# Fitting an antibody to a DUF1905 domain-containing protein

The surface this antibody Fv covered on its target, a DUF1905 domain-containing protein, had two characters: strands displaying a patch of aromatic rings, and beside them a region rich in arginine.

The target: MIITFEAELWSWTARRADSWTFVSLPTDVSEEIRELPGPPRRGFGSLRVRVTVGDSTWATSIFPDKERSCYVLPVKRSIREAEAIEAGDVTTVRLELLD

The starting design: VH: EVQLVESGGGLVQPGGSLRLSCAASGFSLVFSWMNWVRQAPGKGLEWVGEIGIILNGGTTHYAESVKGRFTISRDDSKNSLYLQMNSLKTEDTAVYYCARLADDDFDNSSSSDYESPWGQGTTVTVSS VL: DIVMTQTPLSLSVTPGQPASISCKSSQSLEDVFGDAWLNWVLQKPGQSPQRLIYEASNRQSGVPDRFSGSGSGTDFTLKISRVEAEDVGVYYCMQTEYTPTFGQGTKLEIK

Modelled complex:
């Protein structure tokens, strides 16, 4: 299954000014993924995916976020630096679910 | 500096209860898959249980030997992990470690990927 | 649960000589991308455990290059090219593809 969408990078900020950067998958896409056959592999409903943003392609996981009713995709610092993107930017995400 | 510090160990009689604490510093527990691991005197490492990340509601899993007696919780505002141990048995006597065993796909502004911290351990002795 | 079987359970090695430890899992530890979620952990005498190798073959930062991991599927190996006195302790393989489980441990001693 391959999906492409545009999404805004957003930050989750903890105490001590630690932060993480994510994109949210569209709600309709998230529902479609939730209906796929087979159990989650690792980590409490997370799914392994291959992601392409700009010129970067890497393997990672998407995580169900109950508060947002969607899957979220973490975008690591190394990827953000390589692609010169930050929270608040909109980027095109190509996401492949294996199997 | 990434650090985990366990506390709350002690001597308790069979059937008693203890609550262990694990304070994290240098990284946030919010997106860390945390574990309790124990080591009985002269024995190997035994996984006790795990707690998931905040996004999935903090789901827990336990080793069969402790299921129904032990409860893992976290307080992300205090950056702390807890192990509530009830109905303790002599075979629960061990050093208890908190640890991040698995890498995750997260980093933050102040930590890096591929760190697997273990605490120094806290000793629980269950004896009459 | 995934059973992790280490061999040997004990090693006595002359300083400067190589050492090799085998770990076998009851199921494949590879995810859908082919990454193997097998770790090697060392517990030195009187110390807490510390990770040496993650994802079967990657050294943790600060681990000397005399340590190397290899393997795939269900069969994994940790090698120490030249054992030093500071390498004494118990080595565990541990998997994280599923609910974590440890091997029995391999005690390394200097003779």
């Amino acid at each position: 299954m391959i999906i492409t969408f545009e999404a805004e990078l957003w930050s989750w900020t903890a105490r001590r000014a630690d932060s993480w950067t994510f994109v949210s998958l569209p709600t309709d896409v998230s529902e479609e993924i939730r209906e796929l056959p087979g159990p989650p592999r690792r980590g409490f409903g997370s799914l392994r995916v291959r992601v392409t943003v700009g010129d970067s392609t890497w393997a990672t996981s998407i995580f169900p976020d109950k508060e947002r009713s969607c899957y979220v995709l973490p975008v690591k610092r190394s990827i953000r630096e390589a692609e010169a993107i930050e929270a608040g930017d909109v980027t095109t995400v190509r996401l492949e679910l294996l199997d | 500096e990434v650090q985990l510090v366990e506390s709350g160990g002690g001597l308790v009689q069979p059937g008693g209860s203890l609550r262990l604490s694990c304070a994290a510093s240098g990284f946030s527990l919010v997106f860390s898959w945390m574990n309790w691991v124990r080591q009985a005197p002269g024995k190997g490492l035994e996984w006790v249980g795990e707690i998931g990340i905040i996004l999935n509601g903090g789901t827990t899993h336990y080793a069969e030997s402790v299921k129904g007696r032990f409860t893992i919780s976290r307080d992300d505002s205090k950056n702390s992990l807890y192990l509530q141990m009830n109905s303790l048995k002599t075979e629960d006597t061990a050093v208890y470690y908190c640890a991040r065993l698995a890498d995750d796909d997260f980093d933050n502004s102040s930590s890096s990927d591929y760190e697997s911290p273990w605490g120094q351990g806290t000793t629980v002795t269950v004896s009459s | 649960d995934i059973v992790m079987t280490q061999t040997p359970l004990s090693l006595s090695v002359t300083p400067g000589q190589p050492a090799s430890i085998s770990c076998k899992s009851s199921q494949s530890l590879e995810d859908v991308f082919g990454d193997a979620w097998l770790n090697w952990v060392l517990q030195k005498p009187g110390q807490s455990p510390q990770r040496l190798i993650y994802e079967a073959s990657n050294r943790q930062s600060g681990v000397p290059d005399r340590f190397s991991g290899s393997g795939s599927g269900t069969d994994f190996t940790l090698k120490i090219s030249r054992v030093e006195a500071e390498d004494v302790g118990v080595y565990y393989c541990m998997q994280t593809e599923y609910t974590p489980t440890f091997g029995q441990g391999t005690k390394l001693e200097i003779k």

Every structure and binding outcome here was computed rather than measured, so treat each as an informed guess. Numbering is sequential along each chain. Binder residues carry VH or VL; unlabelled contact partners belong to the target.

## VH Thr59 to Ile, VH Asp105 to Trp, VL Phe33 to Tyr

VH Thr59 touched Phe44, VH Asp105 bonded with Arg48 and Ser61, and VL Phe33 lay against Arg48, Val49 and Leu98. The triple swap was predicted to perform worse than the start, which remained the working design. No reliable pose emerged, though losing the salt bridge was one plausible cost.

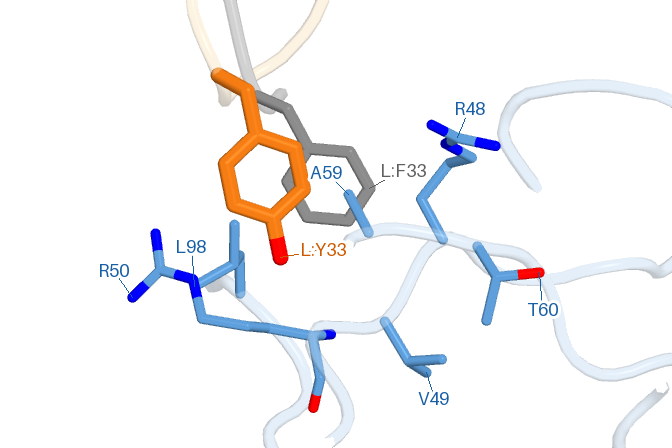
VL Phe33 to Tyr on the earlier pose, old side chain gray and new orange, with target residues including Arg48 and Leu98 in blue. Only one of the repeated predictions is pictured each time, with dashes for its possible hydrogen bonds; a bond that most other predictions lack is treated as absent in the text.

## VH Leu55 to Asp

VH Leu55 rested against Phe22, Phe63 and Asp65. With aspartate there, predicted affinity fell. The pose was uncertain, but a negative charge probably sat badly among rings and beside another acid.

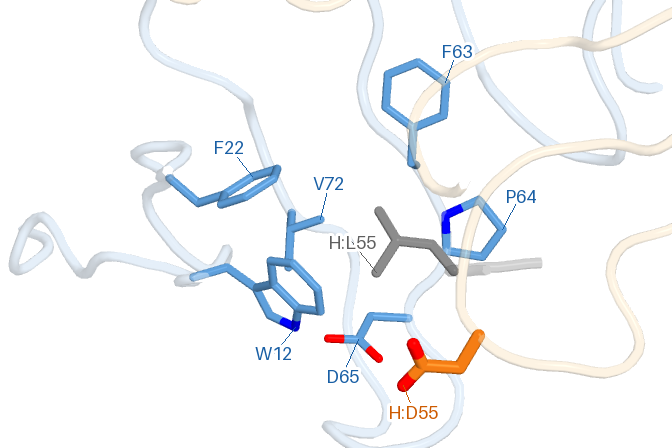
VH Leu55 to Asp on the earlier pose, near Phe22, Phe63 and Asp65.

## VL Phe33 to Gln

This step changed only the ring covering Arg48, Val49 and Leu98. It was predicted to leave a poorer binder. The variant could not be placed confidently; a polar amide presumably served this greasy spot less well.

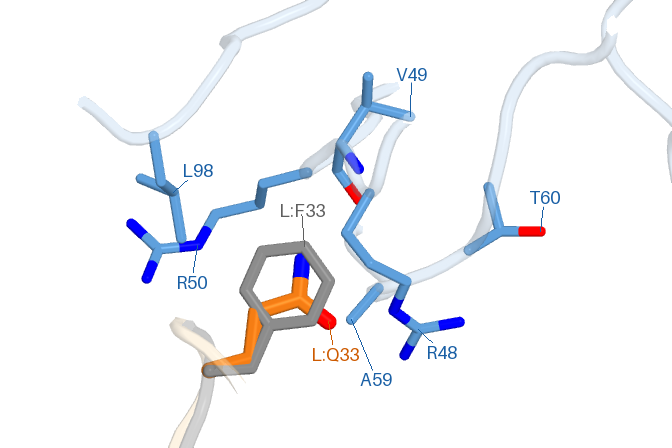
VL Phe33 to Gln on the earlier pose, near Arg48, Val49 and Leu98.

## VH Asn56 to Trp, VH Asp105 to Thr

VH Asn56 touched Phe44, while VH Asp105 engaged Arg48, Thr60 and Ser61. With both swaps, the binder ranked below the working design in prediction. With no dependable pose, added bulk and lost charge both remained suspects.

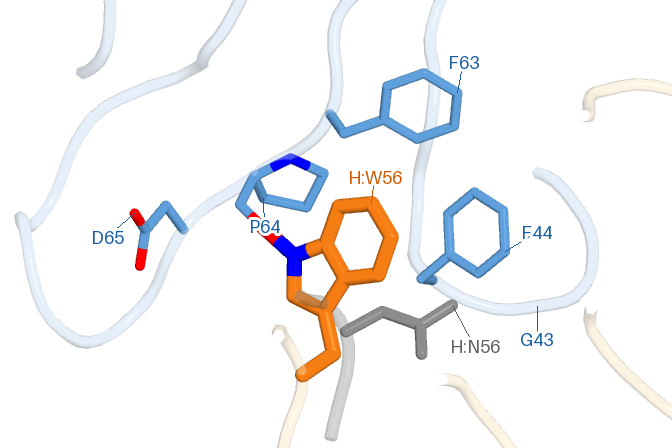
VH Asn56 to Trp, near Phe44, Phe63 and Pro64.

## VH Ser28 to Thr, VH Phe31 to Met, VH Phe106 to Leu

All three old residues touched Trp20. VH Phe31 also met Trp12 and Phe22, and VH Phe106 met Phe22, Phe63 and Pro74. This form was predicted to perform far better, and became the working design.

Methionine and leucine kept the rings' partners, while VH Thr28 added Ala14 and a hydrogen bond to Asp18. Elsewhere, VH Asp76 gained a salt bridge to Arg15. More pliable side chains may have fitted the aromatic patch better, but this step could not apportion credit.

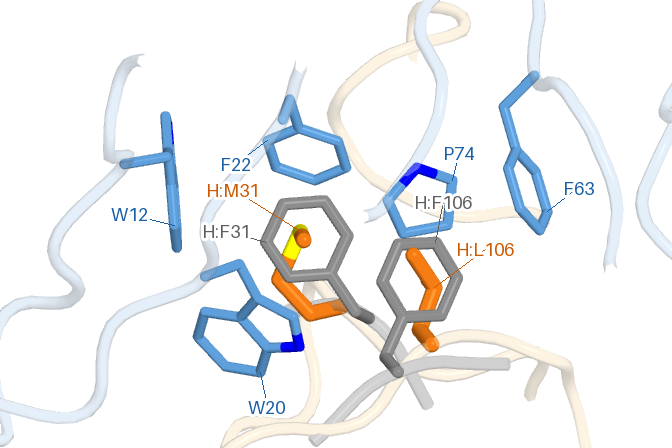
VH Phe106 to Leu and VH Phe31 to Met, among Trp12, Trp20, Phe22 and Phe63.

## VH Leu55 to Phe

VH Leu55 now touched Phe22 and shared a backbone hydrogen bond with Lys66. With phenylalanine, predicted affinity rose, and the swap was kept.

The ring preserved those contacts and reached Trp10, Trp12, Asp65 and Val72. Taken with the aspartate result, this suggested a hydrophobic recess with room to fill.

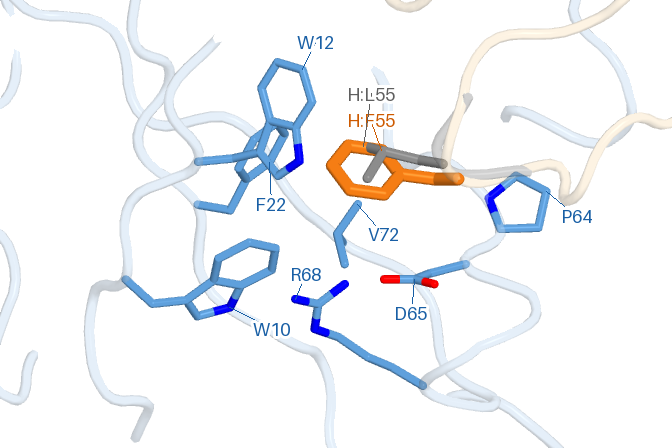
VH Leu55 to Phe, near Trp10, Trp12, Phe22 and Val72.

## VH Asn108 to Asp, VL Val32 to Pro

VH Asn108 touched Trp20 and bonded to the Ser19 backbone; VL Val32 met Leu98 and Asp99. The pair was predicted to make a better binder and was carried forward.

Proline kept valine's partners, while the aspartate bonded to the Arg77 backbone. An acid plausibly suited that basic neighbourhood, although proline might also have stiffened its loop.

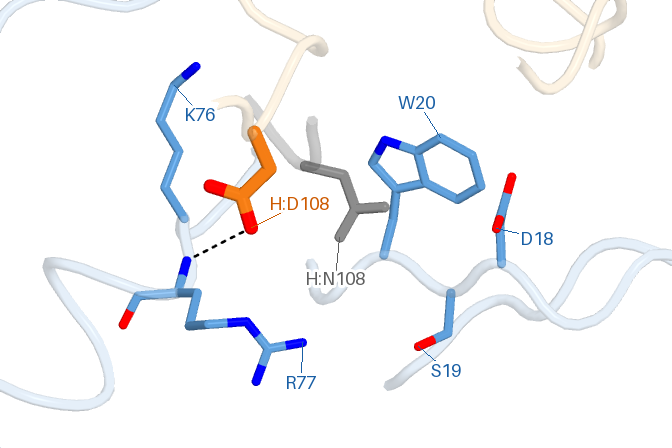
VH Asn108 to Asp, near Ser19, Trp20, Lys76 and Arg77.

## VH Gly57 to Trp, VH Asp105 to Glu, VL Asp31 to Ser

VH Gly57 grazed Lys66, VH Asp105 held Thr60 and Ser61, and VL Asp31 paired with Arg48. With these swaps, the binder's computed standing was far below the working design's. No trustworthy pose resulted, so crowding, an overlong acid and a lost salt bridge were all possible causes.

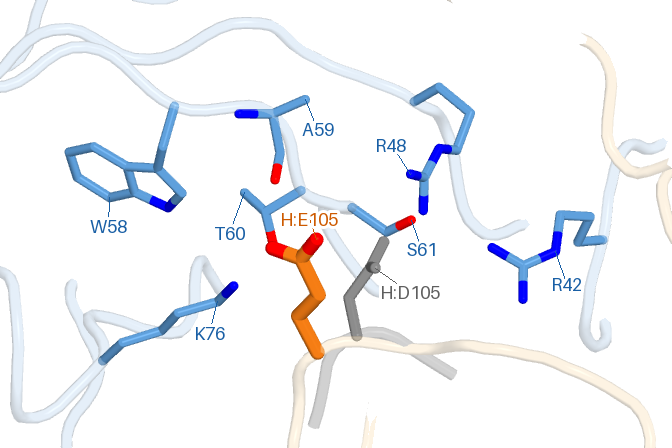
VH Asp105 to Glu, near Arg48, Thr60 and Ser61.

## VH Asn56 to Ser, VL Phe33 to Leu

VH Asn56 touched Phe44 and bonded to the Pro64 backbone; VL Phe33 covered Arg48, Val49, Arg50 and Leu98. The modelled variant performed better and became the working design.

Serine made little contact, and leucine traded Arg50 for Ala59. Salt bridges appeared from VH Asp105 to Arg48 and from VH Asp108 to Arg80. Perhaps the smaller residues let those charges settle, while leucine, unlike glutamine, kept its spot hydrophobic.

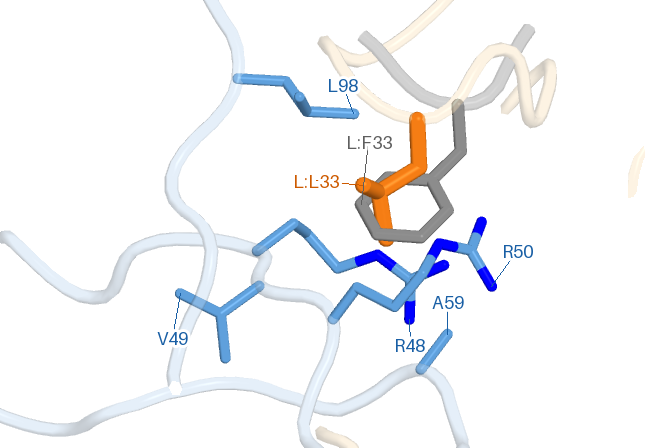
VL Phe33 to Leu, near Arg48, Val49, Ala59 and Leu98.

## VH Thr28 to Leu, VH Gly52 to Ile, VL Glu97 to Arg

VH Thr28 engaged Ala14, Asp18 and Trp20, VH Gly52 brushed Phe44, and VL Glu97 bonded with Arg41 and Arg42. With all three swapped, predicted affinity fell sharply.

Leucine retained only Ala14, and arginine lost both of glutamate's bonds. Isoleucine pressed on Gly43 and Phe44 as its neighbours lost contact with Phe44 and Phe63. Charge repulsion, crowding and the missing Asp18 bond could each have contributed.

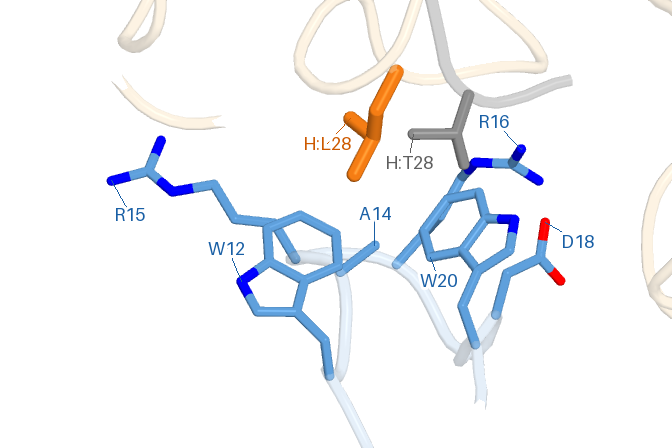
VH Thr28 to Leu, near Ala14, Asp18 and Trp20.

## VH Asp104 to Leu, VH Asp108 to Ile

VH Asp104 only skimmed Arg42 and Phe63, whereas VH Asp108 engaged Lys76, Arg77 and Arg80. The swaps were predicted to leave a poorer binder.

Leucine found Phe63 and isoleucine found Trp20, but that packing apparently did not repay the lost salt bridge and hydrogen bonds.

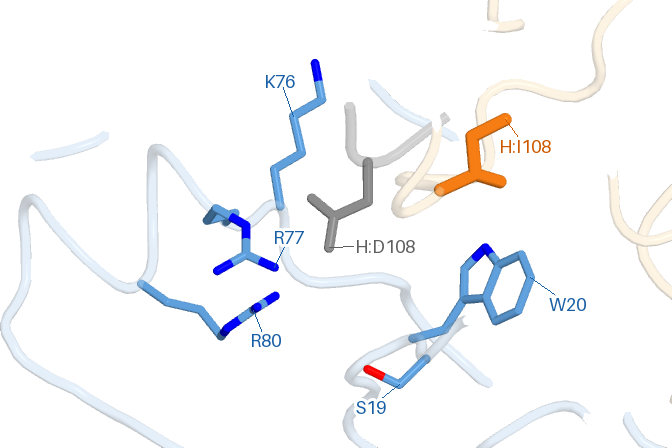
VH Asp108 to Ile, near Trp20, Arg77 and Arg80.

## VH Met31 to Phe, VH Leu106 to Phe

VH Met31 lay against Trp12, Trp20 and Phe22, and VH Leu106 against Phe22, Phe63 and Pro74. With the original rings restored, the binder was predicted to rank far below the working design.

Both rings reached the patch, yet VH Thr28 lost Ala14, Asp18 and Trp20, perhaps displaced by their bulk. This supported methionine and leucine as a pair, without separating them.

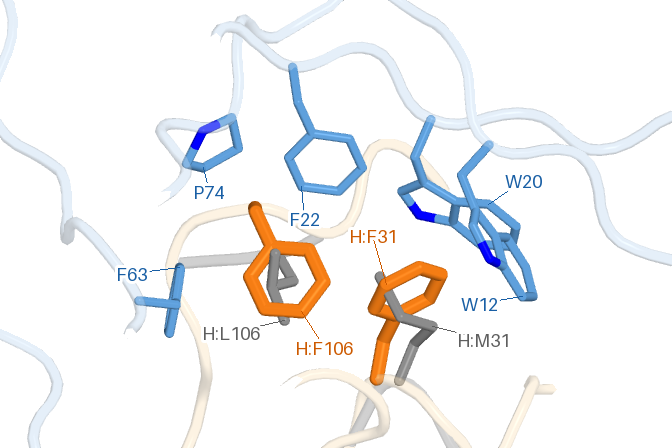
VH Leu106 to Phe and VH Met31 to Phe, among Trp12, Trp20, Phe22 and Phe63.

## VH Ser111 to Gly

VH Ser111 had no lasting contact with the target. The glycine form was predicted to perform on a par with the working design, and was not adopted. Glycine found no steady partner either, which probably explained the indifference.

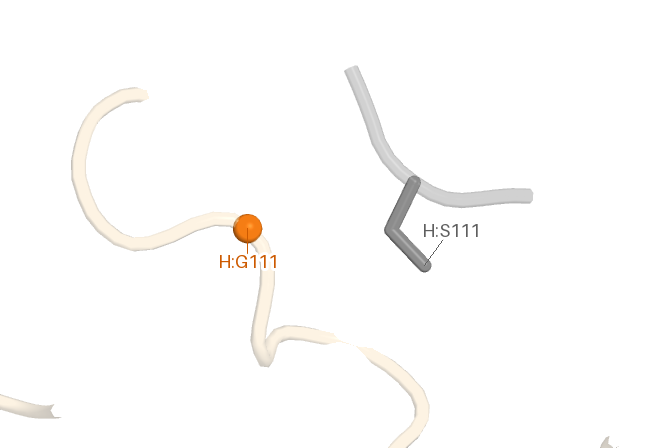
VH Ser111 to Gly, with the old binder laid onto the new pose and no target residue close enough to draw.

## VH Asp105 to Ala, VH Asp107 to Val

VH Asp105 paired with Arg48, touched Thr60 and hydrogen-bonded to Ser61; VH Asp107 had no regular partner. With both acids replaced, expected affinity fell.

Alanine and valine made only glancing contacts. Losing the VH Asp105 network seemed the likelier cause, though that residue was never swapped alone.

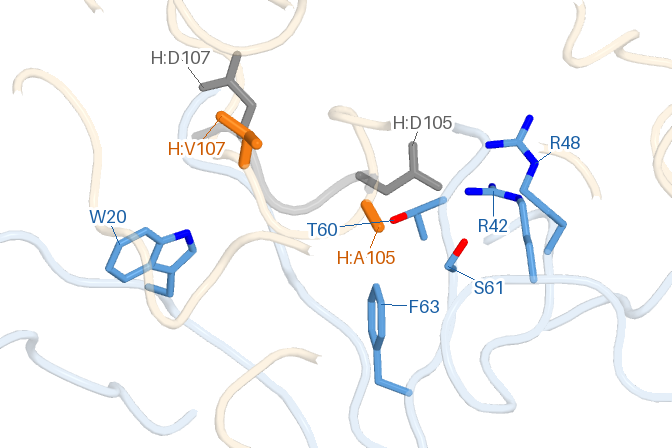
VH Asp105 to Ala and VH Asp107 to Val, near Trp20, Arg48 and Ser61.

## VH Thr28 to Gly, VL Thr96 to Gln

VH Thr28 held Ala14, Asp18 and Trp20, while VL Thr96 grazed Arg42. This step was predicted to leave a much poorer binder.

Glutamine likewise grazed Arg42, but glycine merely brushed Arg16 and Asp18, and VH Asp103 lost its backbone bond to Arg42. Removing the VH Thr28 side chain probably hurt, though glutamine may have disturbed its surroundings too.

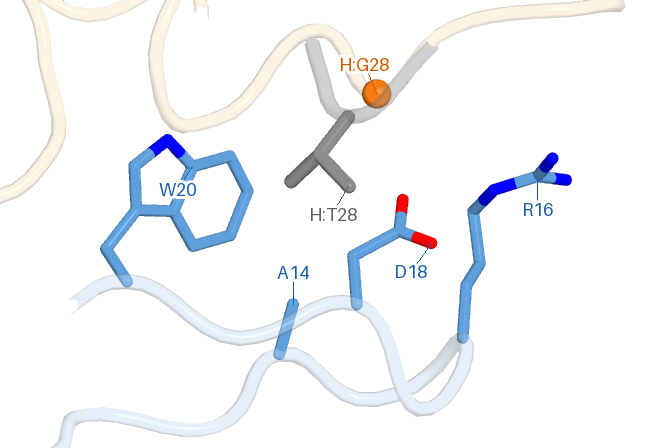
VH Thr28 to Gly, near Ala14, Arg16, Asp18 and Trp20.

## The resulting design

The best design carried VH Thr28, Met31, Phe55, Ser56, Leu106 and Asp108, with VL Pro32 and Leu33. It was predicted to bind far better than the start, with a confidently modelled interface.

Its sequence: VH: EVQLVESGGGLVQPGGSLRLSCAASGFTLVMSWMNWVRQAPGKGLEWVGEIGIIFSGGTTHYAESVKGRFTISRDDSKNSLYLQMNSLKTEDTAVYYCARLADDDLDDSSSSDYESPWGQGTTVTVSS VL: DIVMTQTPLSLSVTPGQPASISCKSSQSLEDPLGDAWLNWVLQKPGQSPQRLIYEASNRQSGVPDRFSGSGSGTDFTLKISRVEAEDVGVYYCMQTEYTPTFGQGTKLEIK

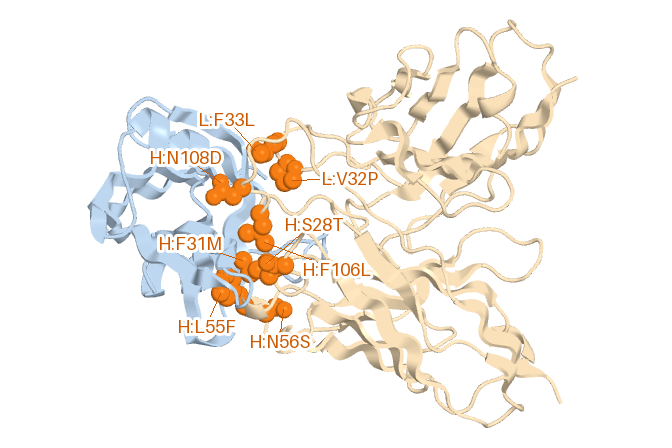
The final complex, target pale blue and binder pale orange, with changed side chains as orange spheres.

## What this target wanted

On the aromatic patch, the predictions favored hydrophobic side chains sized to their place: methionine at VH 31 with leucine at VH 106, but a ring at VH 55. At its edge, they favored threonine at VH 28, which both packed and bonded to Asp18. Near Leu98, they favored a nonpolar residue such as leucine at VL 33.

Facing the arginines, they favored acids: VH Asp105, VL Asp31 and VL Asp35 at Arg48, VL Glu97 at Arg41, and VH Asp108 at Arg80. That evidence came from modelled contacts and combined swaps, so individual contributions stayed uncertain.

The choices to avoid, on these predictions, were an acid at VH 55, a polar amide at VL 33, phenylalanines at both VH 31 and VH 106, and combinations that stripped away VH Thr28 or the acids facing the target's arginines.